Editing a minibinder against a Streptomyces F420-dependent oxidoreductase

The target was a TIGR03619 family F420-dependent LLM class oxidoreductase from Streptomyces: MATRLGLGLPQMRQYDLGKDVPDVARAAEGMGYESLWVFERALFPEPAVQGLYGIEGLPWPDEYRNVADPLVTLTLAAAATERAELGSSVLVAPLHVPFQLAKALASLDAASGGRAVAGFGTGWSHDEYAAASVRPFAERGQALDELIEVCRAVWGPDPVVYDGHLTKIASAVVGPKP

The starting design was a 71-residue minibinder: KKYKVRLEIDEEENRAILHNIDPKVFKIFFEGGKVEPIEKKDIEKILRLVAKNLDRIIENGGIMELEEEED

Backbone model:
Amino acid sequence: MATRLGLGLPQMRQYDLGKDVPDVARAAEGMGYESLWVFERALFPEPAVQGLYGIEGLPWPDEYRNVADPLVTLTLAAAATERAELGSSVLVAPLHVPFQLAKALASLDAASGGRAVAGFGTGWSHDEYAAASVRPFAERGQALDELIEVCRAVWGPDPVVYDGHLTKIASAVVGPKP
Amino acid sequence: KKYKVRLEIDEEENRAILHNIDPKVFKIFFEGGKVEPIEKKDIEKILRLVAKNLDRIIENGGIMELEEEED
Repeated sequence: MATRLGLGLPQMRQYDLGKDVPDVARAAEGMGYESLWVFERALFPEPAVQGLYGIEGLPWPDEYRNVADPLVTLTLAAAATERAELGSSVLVAPLHVPFQLAKALASLDAASGGRAVAGFGTGWSHDEYAAASVRPFAERGQALDELIEVCRAVWGPDPVVYDGHLTKIASAVVGPKP
Repeated sequence: KKYKVRLEIDEEENRAILHNIDPKVFKIFFEGGKVEPIEKKDIEKILRLVAKNLDRIIENGGIMELEEEED
């Protein structure tokens, strides 16, 4: 089978989010790119204590001083395209309240006609954790596990029932469904 | 004009992804930061060159220097 071509969307400092994301997404789809991707970079530490990706000595590029929210970026791309998959590589799961992220992803999928592809990871940035994480860095594996479980429950059949560390749903209808 | 591109190759998903369509950022991570900036106006040219040359880029392990033919 022919290899499917994907494109990381223009989330960074040098781009105009409202113009470049939809324009680039539309152009890429017209050129045969079958998937469009975002990453998550919640902040730029100054000074940086960790190297990029947690790699000692690896510099942070200046372009990362402004990285747009991944879901906002995917939504702009969704509106400008008709067929391309809309994915994350990756969302940093512990930076999000699980129920809210599950809801947002289901909404993106519904709005795009079933094109959302959610990639999750735990991240590496202590500064991002301090700013946004719902659990301590040491518990990042458990935070990711709970996000996946919550997504499965929330995206599954109604009524939704779930009882976990961060999330408690006694019985509820939750939509849209992916 | 020359553009060095790096695609992430995912053989299990049969996918090649051009991440961070600014090769300056990509080069900084892997080659010590010594590249000319790629201007916003060149984005569509890079996208087209990658699509046209995808098979060759994959054969090179996802890394290739692409040249726009202007002559």

The binder's second strand paired with the target's backbone from Arg4 to Gly8. Its second helix covered a hydrophobic patch that included target Leu5, Leu7, Val24, Met31 and Tyr33, while a loop reached toward target Met12 and Glu63. All structures and binding effects here were computed, not measured. Each mutant was built on and compared with the template, meaning the best design so far. Edited residues always belong to the binder, and the residues they touch belong to the target.

1. Leu7Ala, Val25Ile and Leu54Thr came together. Leu7, on the first strand, grazed target Leu5; Leu54, on the second helix, packed against it; and loop residue Val25 rested on Glu63. In the prediction, this mutant behaved as a severely compromised binder. Ala7 made no stable contact, Thr54 only brushed Leu5, and Ile25 skimmed Tyr53. Shortening both leucines probably left Leu5 poorly covered.

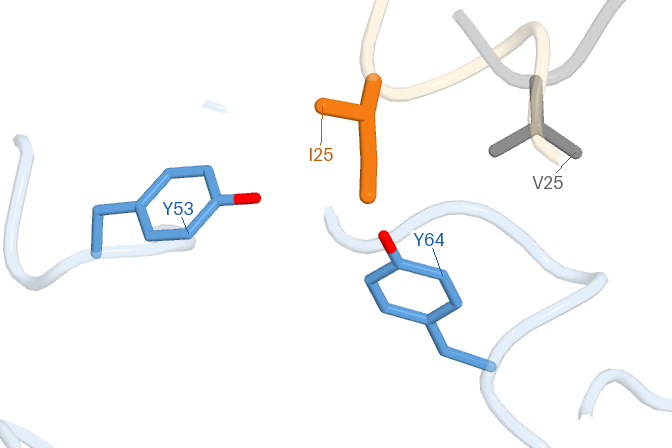
Val25Ile near target Tyr53 and Tyr64, with the old binder laid onto the new pose, the old side chain gray, the new one orange and target residues blue. These views use one predicted model apiece and draw its polar contacts as dashes; the text follows the consensus of the predictions, so the two can differ.

2. Next came Ile17Ser, Asp22Leu and Ile43Leu. Strand residue Ile17 lay against target Gly6, Leu7 and Trp37, loop residue Asp22 hydrogen-bonded to Gln14, and helical Ile43 touched Tyr15 and Val24. Engineered into the template, these edits greatly loosened predicted binding. Ser17 reached only Gly6 and Leu22 found no lasting partner, while Leu43 kept both neighbors. Lost hydrophobic packing and the missing hydrogen bond were plausible causes.

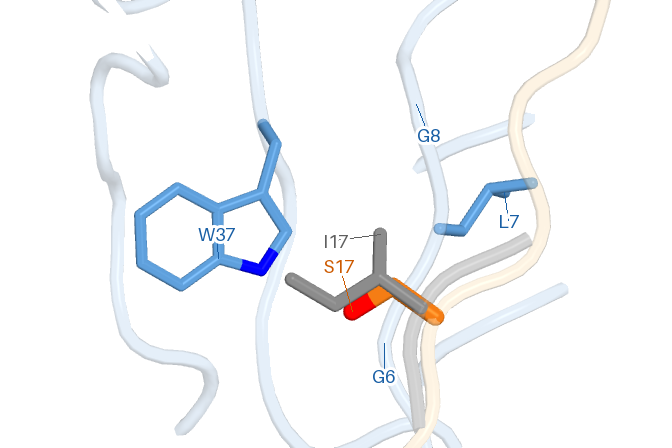
Ile17Ser beside target Gly6, Leu7, Gly8 and Trp37.

3. Ile43Leu was then tested alone, again replacing the side chain against target Tyr15 and Val24. Its expected binding was on par with the template's, and the template stayed. Leucine, similar in size and equally nonpolar, kept both contacts. This pointed to Ile17Ser, Asp22Leu or both as the source of the previous loss.

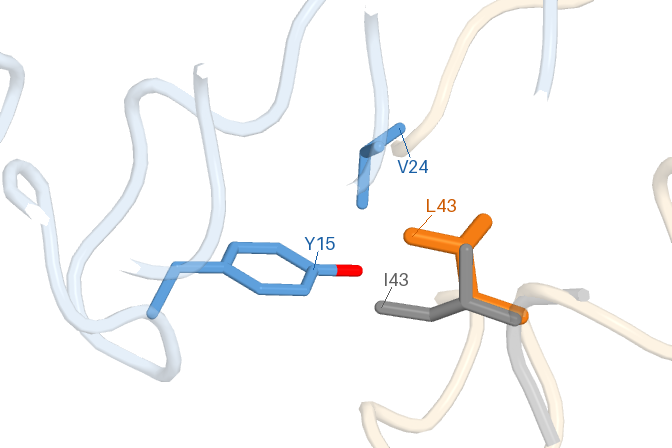
Ile43Leu beside target Tyr15 and Val24.

4. Glu44Lys reversed the charge of a second-helix residue that lay against target Ala27 and Met31. This mutant was predicted to bind more avidly and became the template. Lys44 gave up Met31 but kept Ala27 and formed a salt bridge with Asp23. A positive charge presumably suited this acidic stretch of target helix better than a negative one.

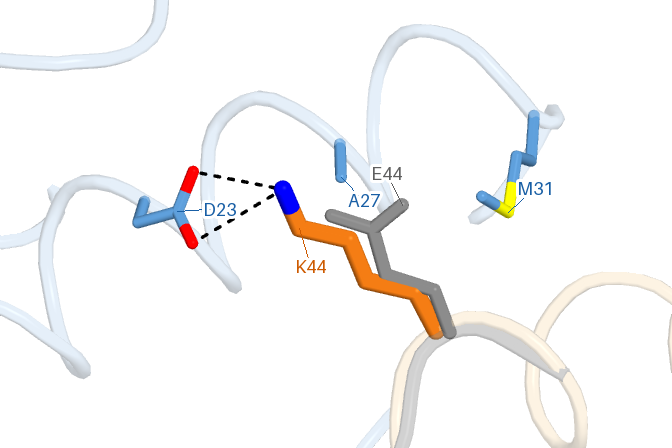
Glu44Lys with target Asp23, Ala27 and Met31.

5. Ala16Pro changed a second-strand residue whose backbone hydrogen-bonded to that of target Arg4 and Gly6. With proline there, predicted affinity fell sharply, and no reliable bound arrangement emerged. Proline lacks an amide hydrogen and restricts the backbone, so it probably disrupted the strand pairing.

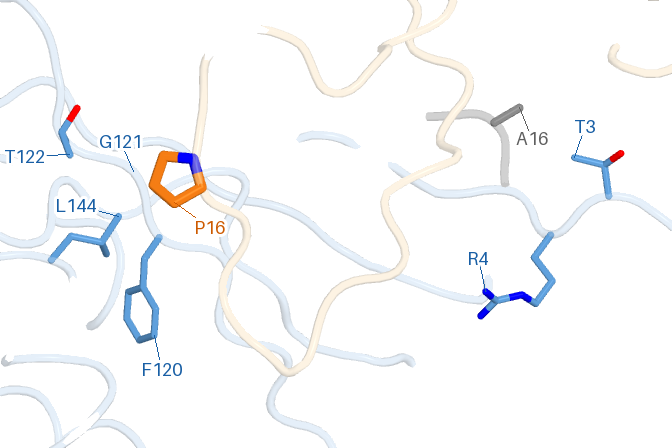
Ala16Pro near target Thr3 and Arg4, with the mutant laid onto the earlier design's pose.

6. Ala16Gln was combined with Val25Tyr and Leu47Ile. Ala16 supported the strand pairing, Val25 now touched target Leu58, and helical Leu47 nestled among Leu7, Ala28, Met31 and Tyr33. The mutant behaved as a much poorer binder in the model and could not be placed with confidence. Crowding at position 16 or a poor fit of β-branched isoleucine at 47 were possible explanations, but neither was isolated.

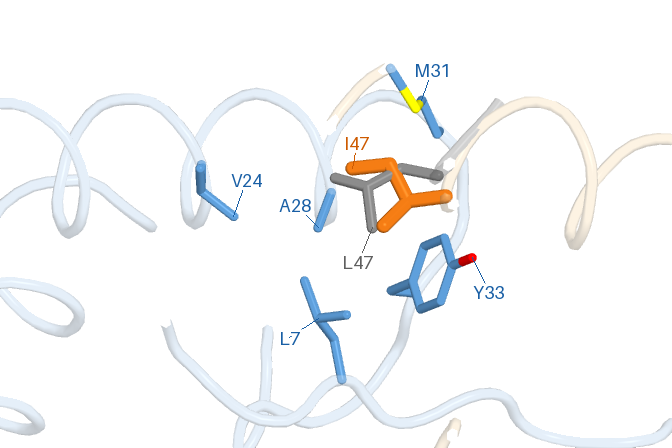
Leu47Ile among target Leu7, Val24, Ala28, Met31 and Tyr33.

7. Asn20Leu, Val25His and Phe26Tyr altered the loop and first helix. Asn20 hydrogen-bonded to target Tyr15 and the backbone of Gly8 and Leu9, and also touched Met12. Val25 lay on Leu58, and Phe26 had no regular partner. Together the edits tightened predicted binding, and all three entered the template. Leu20 packed against Leu7, Pro10 and Tyr15, His25 made no stable contact, and Tyr26 brushed Pro59. Trading hydrogen bonds for nonpolar packing may have helped, though no single edit could be credited.

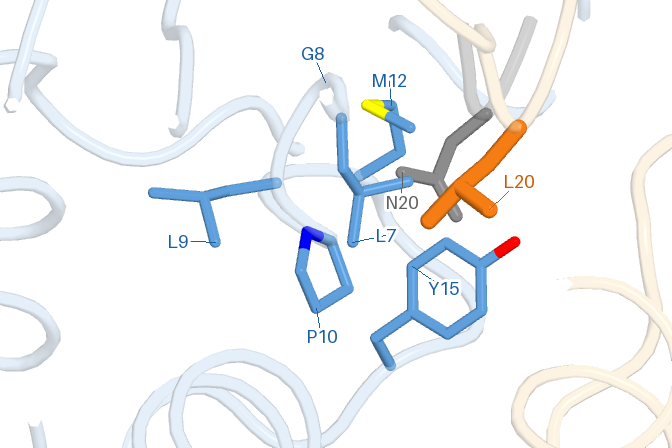
Asn20Leu with target Leu7, Gly8, Leu9, Pro10, Met12 and Tyr15.

8. Leu20Trp, Tyr26Arg and Lys44Arg replaced the leucine against target Leu7, Pro10 and Tyr15, the tyrosine near Pro59, and the lysine paired with Asp23. The mutant was expected to show weaker binding than the template. Trp20 spread onto Gly8, Leu9 and Met12, and Arg26 reached Ile55 and Leu58. However, Arg44 lost the salt bridge, and binder Ile21 and Pro23 slipped off target Met12 and Leu52. These losses may have outweighed the added contacts.

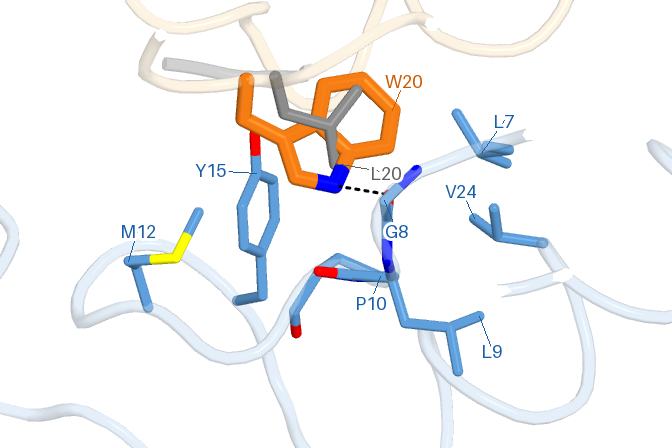
Leu20Trp with target Leu7 through Pro10, Met12, Tyr15 and Val24.

9. Arg6Phe changed a first-strand residue with no consistent target contact. The mutant was predicted to bind about as avidly as the template and was not kept. Phe6 also stayed clear of the target, which probably explained why so different a side chain mattered so little.

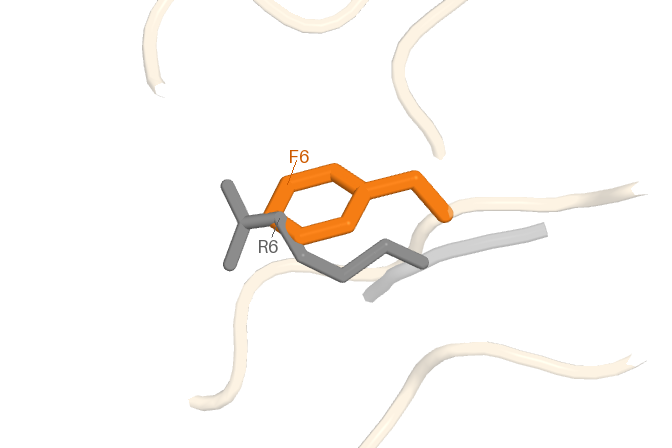
Arg6Phe, with no target residue close enough to be drawn.

10. Arg15Trp, Ile43Thr and Ile46Glu spanned strand and helix. Arg15 packed against target Arg4 and Trp37 and formed a salt bridge with Glu85, Ile43 touched Tyr15 and Val24, and Ile46 grazed Tyr33. With these edits in place, computed affinity dropped steeply, leaving no dependable model of the complex. Removing the salt bridge while making the helix's nonpolar face more polar was a likely cause.

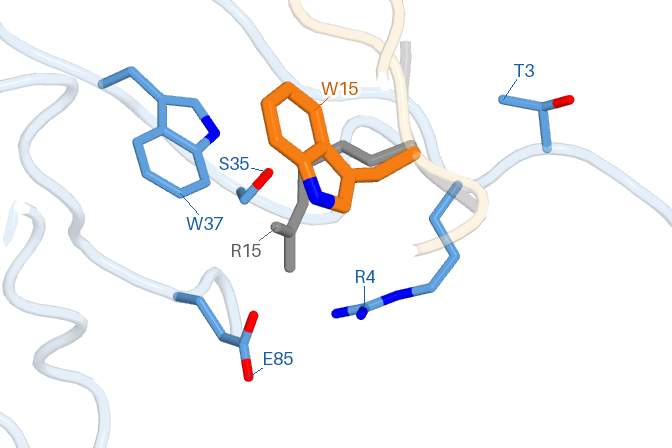
Arg15Trp near target Thr3, Arg4, Ser35, Trp37 and Glu85.

11. Glu13Trp, Arg15Glu and Lys44Asn each replaced a salt-bridging residue, whose target partners were Arg4, Glu85 and Asp23, respectively. The mutant behaved as a compromised binder in the prediction. Glu15 paired with Arg4 and hydrogen-bonded to Ser35, but Trp13 held no contact and Asn44 only skimmed Ala27 and Met31. The new charge pair apparently could not repay the lost ones.

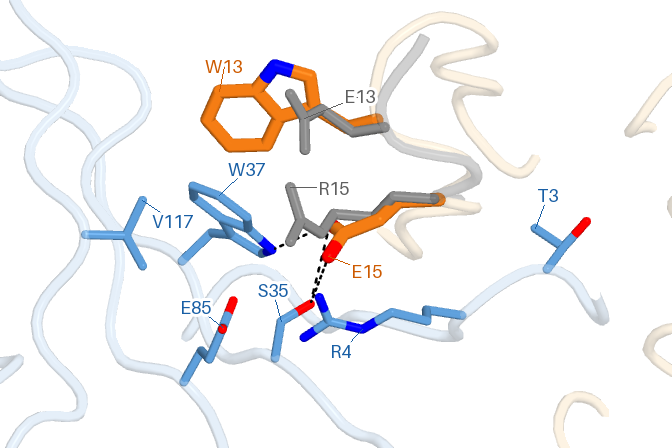
Arg15Glu and Glu13Trp near target Arg4, Ser35, Trp37 and Glu85.

12. Ala51Pro altered a second-helix residue in light contact with target Leu5, Met31 and Tyr33. The edit roughly preserved predicted binding and was not carried forward. Pro51 packed against Leu5 and Tyr33. Proline often strains a helix, and the closer packing may have offset that cost.

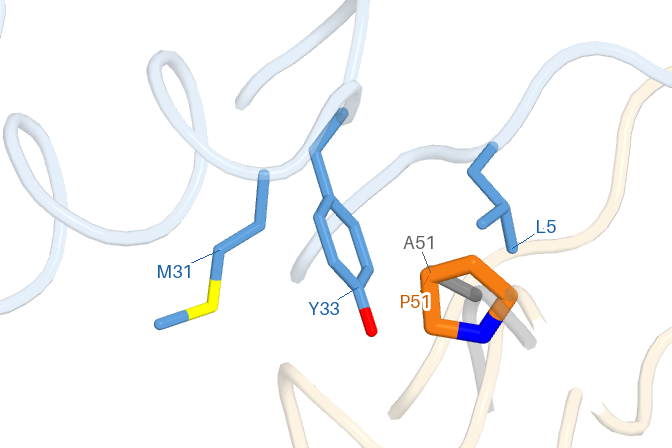
Ala51Pro beside target Leu5, Met31 and Tyr33.

13. Ala16Val, Ile17Phe and Lys44Arg changed the strand-pairing alanine, the isoleucine against target Gly6, Leu7 and Trp37, and the partner of Asp23. Expected binding was far weaker than the template's. Val16 kept the backbone hydrogen bonds and added contacts with Thr3 and Leu5, but Phe17 lost Leu7, and Arg44 again formed no salt bridge. Larger side chains may have fitted poorly along the paired strands.

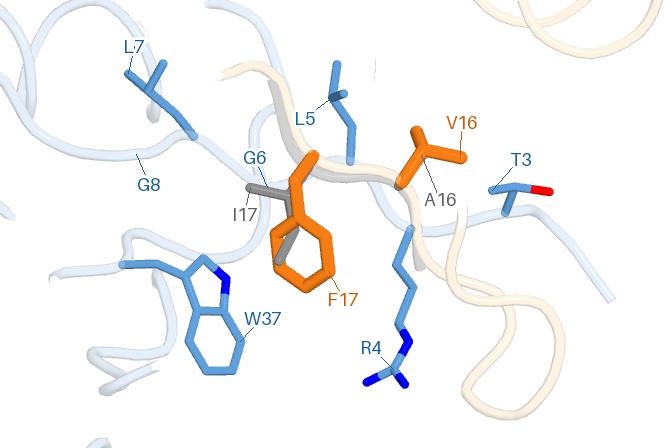
Ala16Val and Ile17Phe along target Thr3 through Gly8, with Trp37.

14. Asn14Ala, Arg15Ile and Ala16Ile changed consecutive strand residues. Asn14 hydrogen-bonded to target Met1 through Arg4, Arg15 touched Arg4, Trp37 and Glu85, and Ala16 paired with Arg4 and Gly6. The mutant was predicted to bind much less avidly. Ala14 kept only its backbone bond to Arg4, Ile15 only Trp37, and Ile16 only its bond to Gly6. Binder Glu13 also lost its backbone bond to Arg4, suggesting that this end of the pairing had frayed.

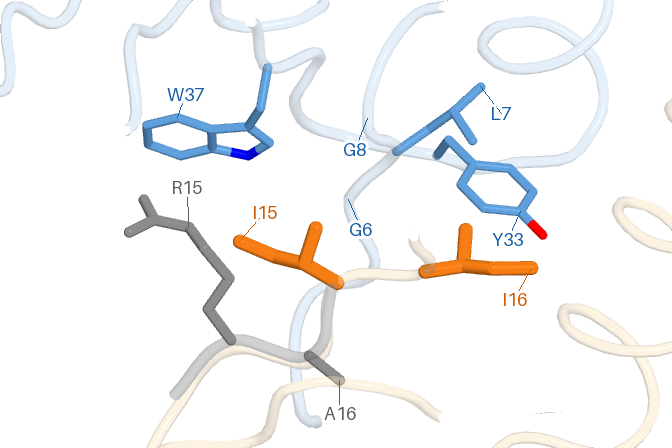
Arg15Ile and Ala16Ile near target Gly6, Leu7, Gly8, Tyr33 and Trp37, with the old binder laid onto the new pose.

15. Lys24Val, Lys40His and Val50Tyr replaced a loop residue resting on target Tyr53, a helix residue salt-bridged to Asp20, and another packed against Leu5. When these edits went in, modelled affinity fell. Val24 lost contact, His40 touched Tyr15 instead of Asp20, and Tyr50 only brushed Leu5 and Tyr33. The missing salt bridge and looser packing probably both contributed.

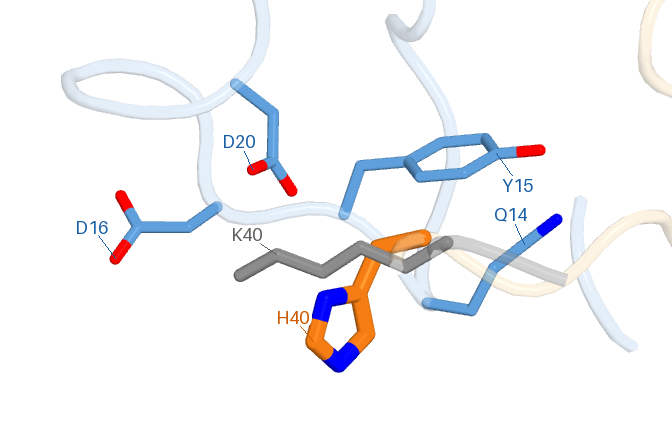
Lys40His near target Gln14, Tyr15, Asp16 and Asp20.

The best design was mutant 7, carrying Asn20Leu, Val25His, Phe26Tyr and Glu44Lys. Its interface was modelled with confidence, and it was predicted to bind far better than the starting design.

Its sequence was: KKYKVRLEIDEEENRAILHLIDPKHYKIFFEGGKVEPIEKKDIKKILRLVAKNLDRIIENGGIMELEEEED

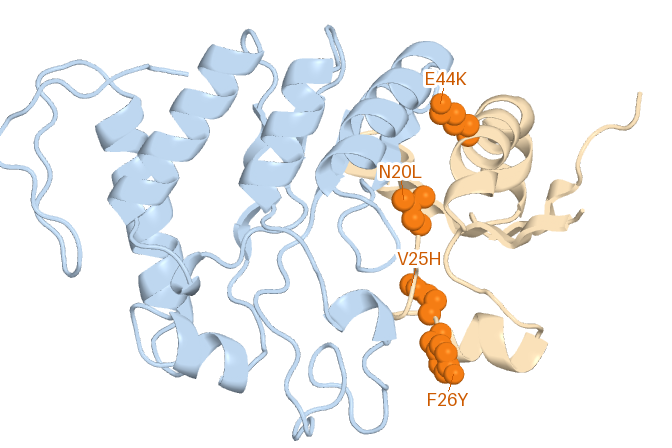
The final complex, with the target pale blue, the binder pale orange and side chains that differ from the start as orange spheres.

Against this target, the predictions favored an intact pairing of binder residues 14 to 18 with target Arg4 to Gly8, supported by Asn14, a small Ala16 and an aliphatic Ile17. They favored nonpolar side chains over the hydrophobic patch: isoleucine or leucine at binder position 43, along with Leu47, Val50, Leu54 and probably Leu20. Around the rim, they favored complementary charges, with binder Glu13, Arg15, Lys40 and Lys44 facing target Arg4, Glu85, Asp20 and Asp23, respectively.

The clearest thing to avoid was proline at binder position 16. On the less direct evidence of combined edits, the predictions also disfavored larger side chains there, polar replacements on the hydrophobic face, and giving up salt bridges, even for arginine at 44.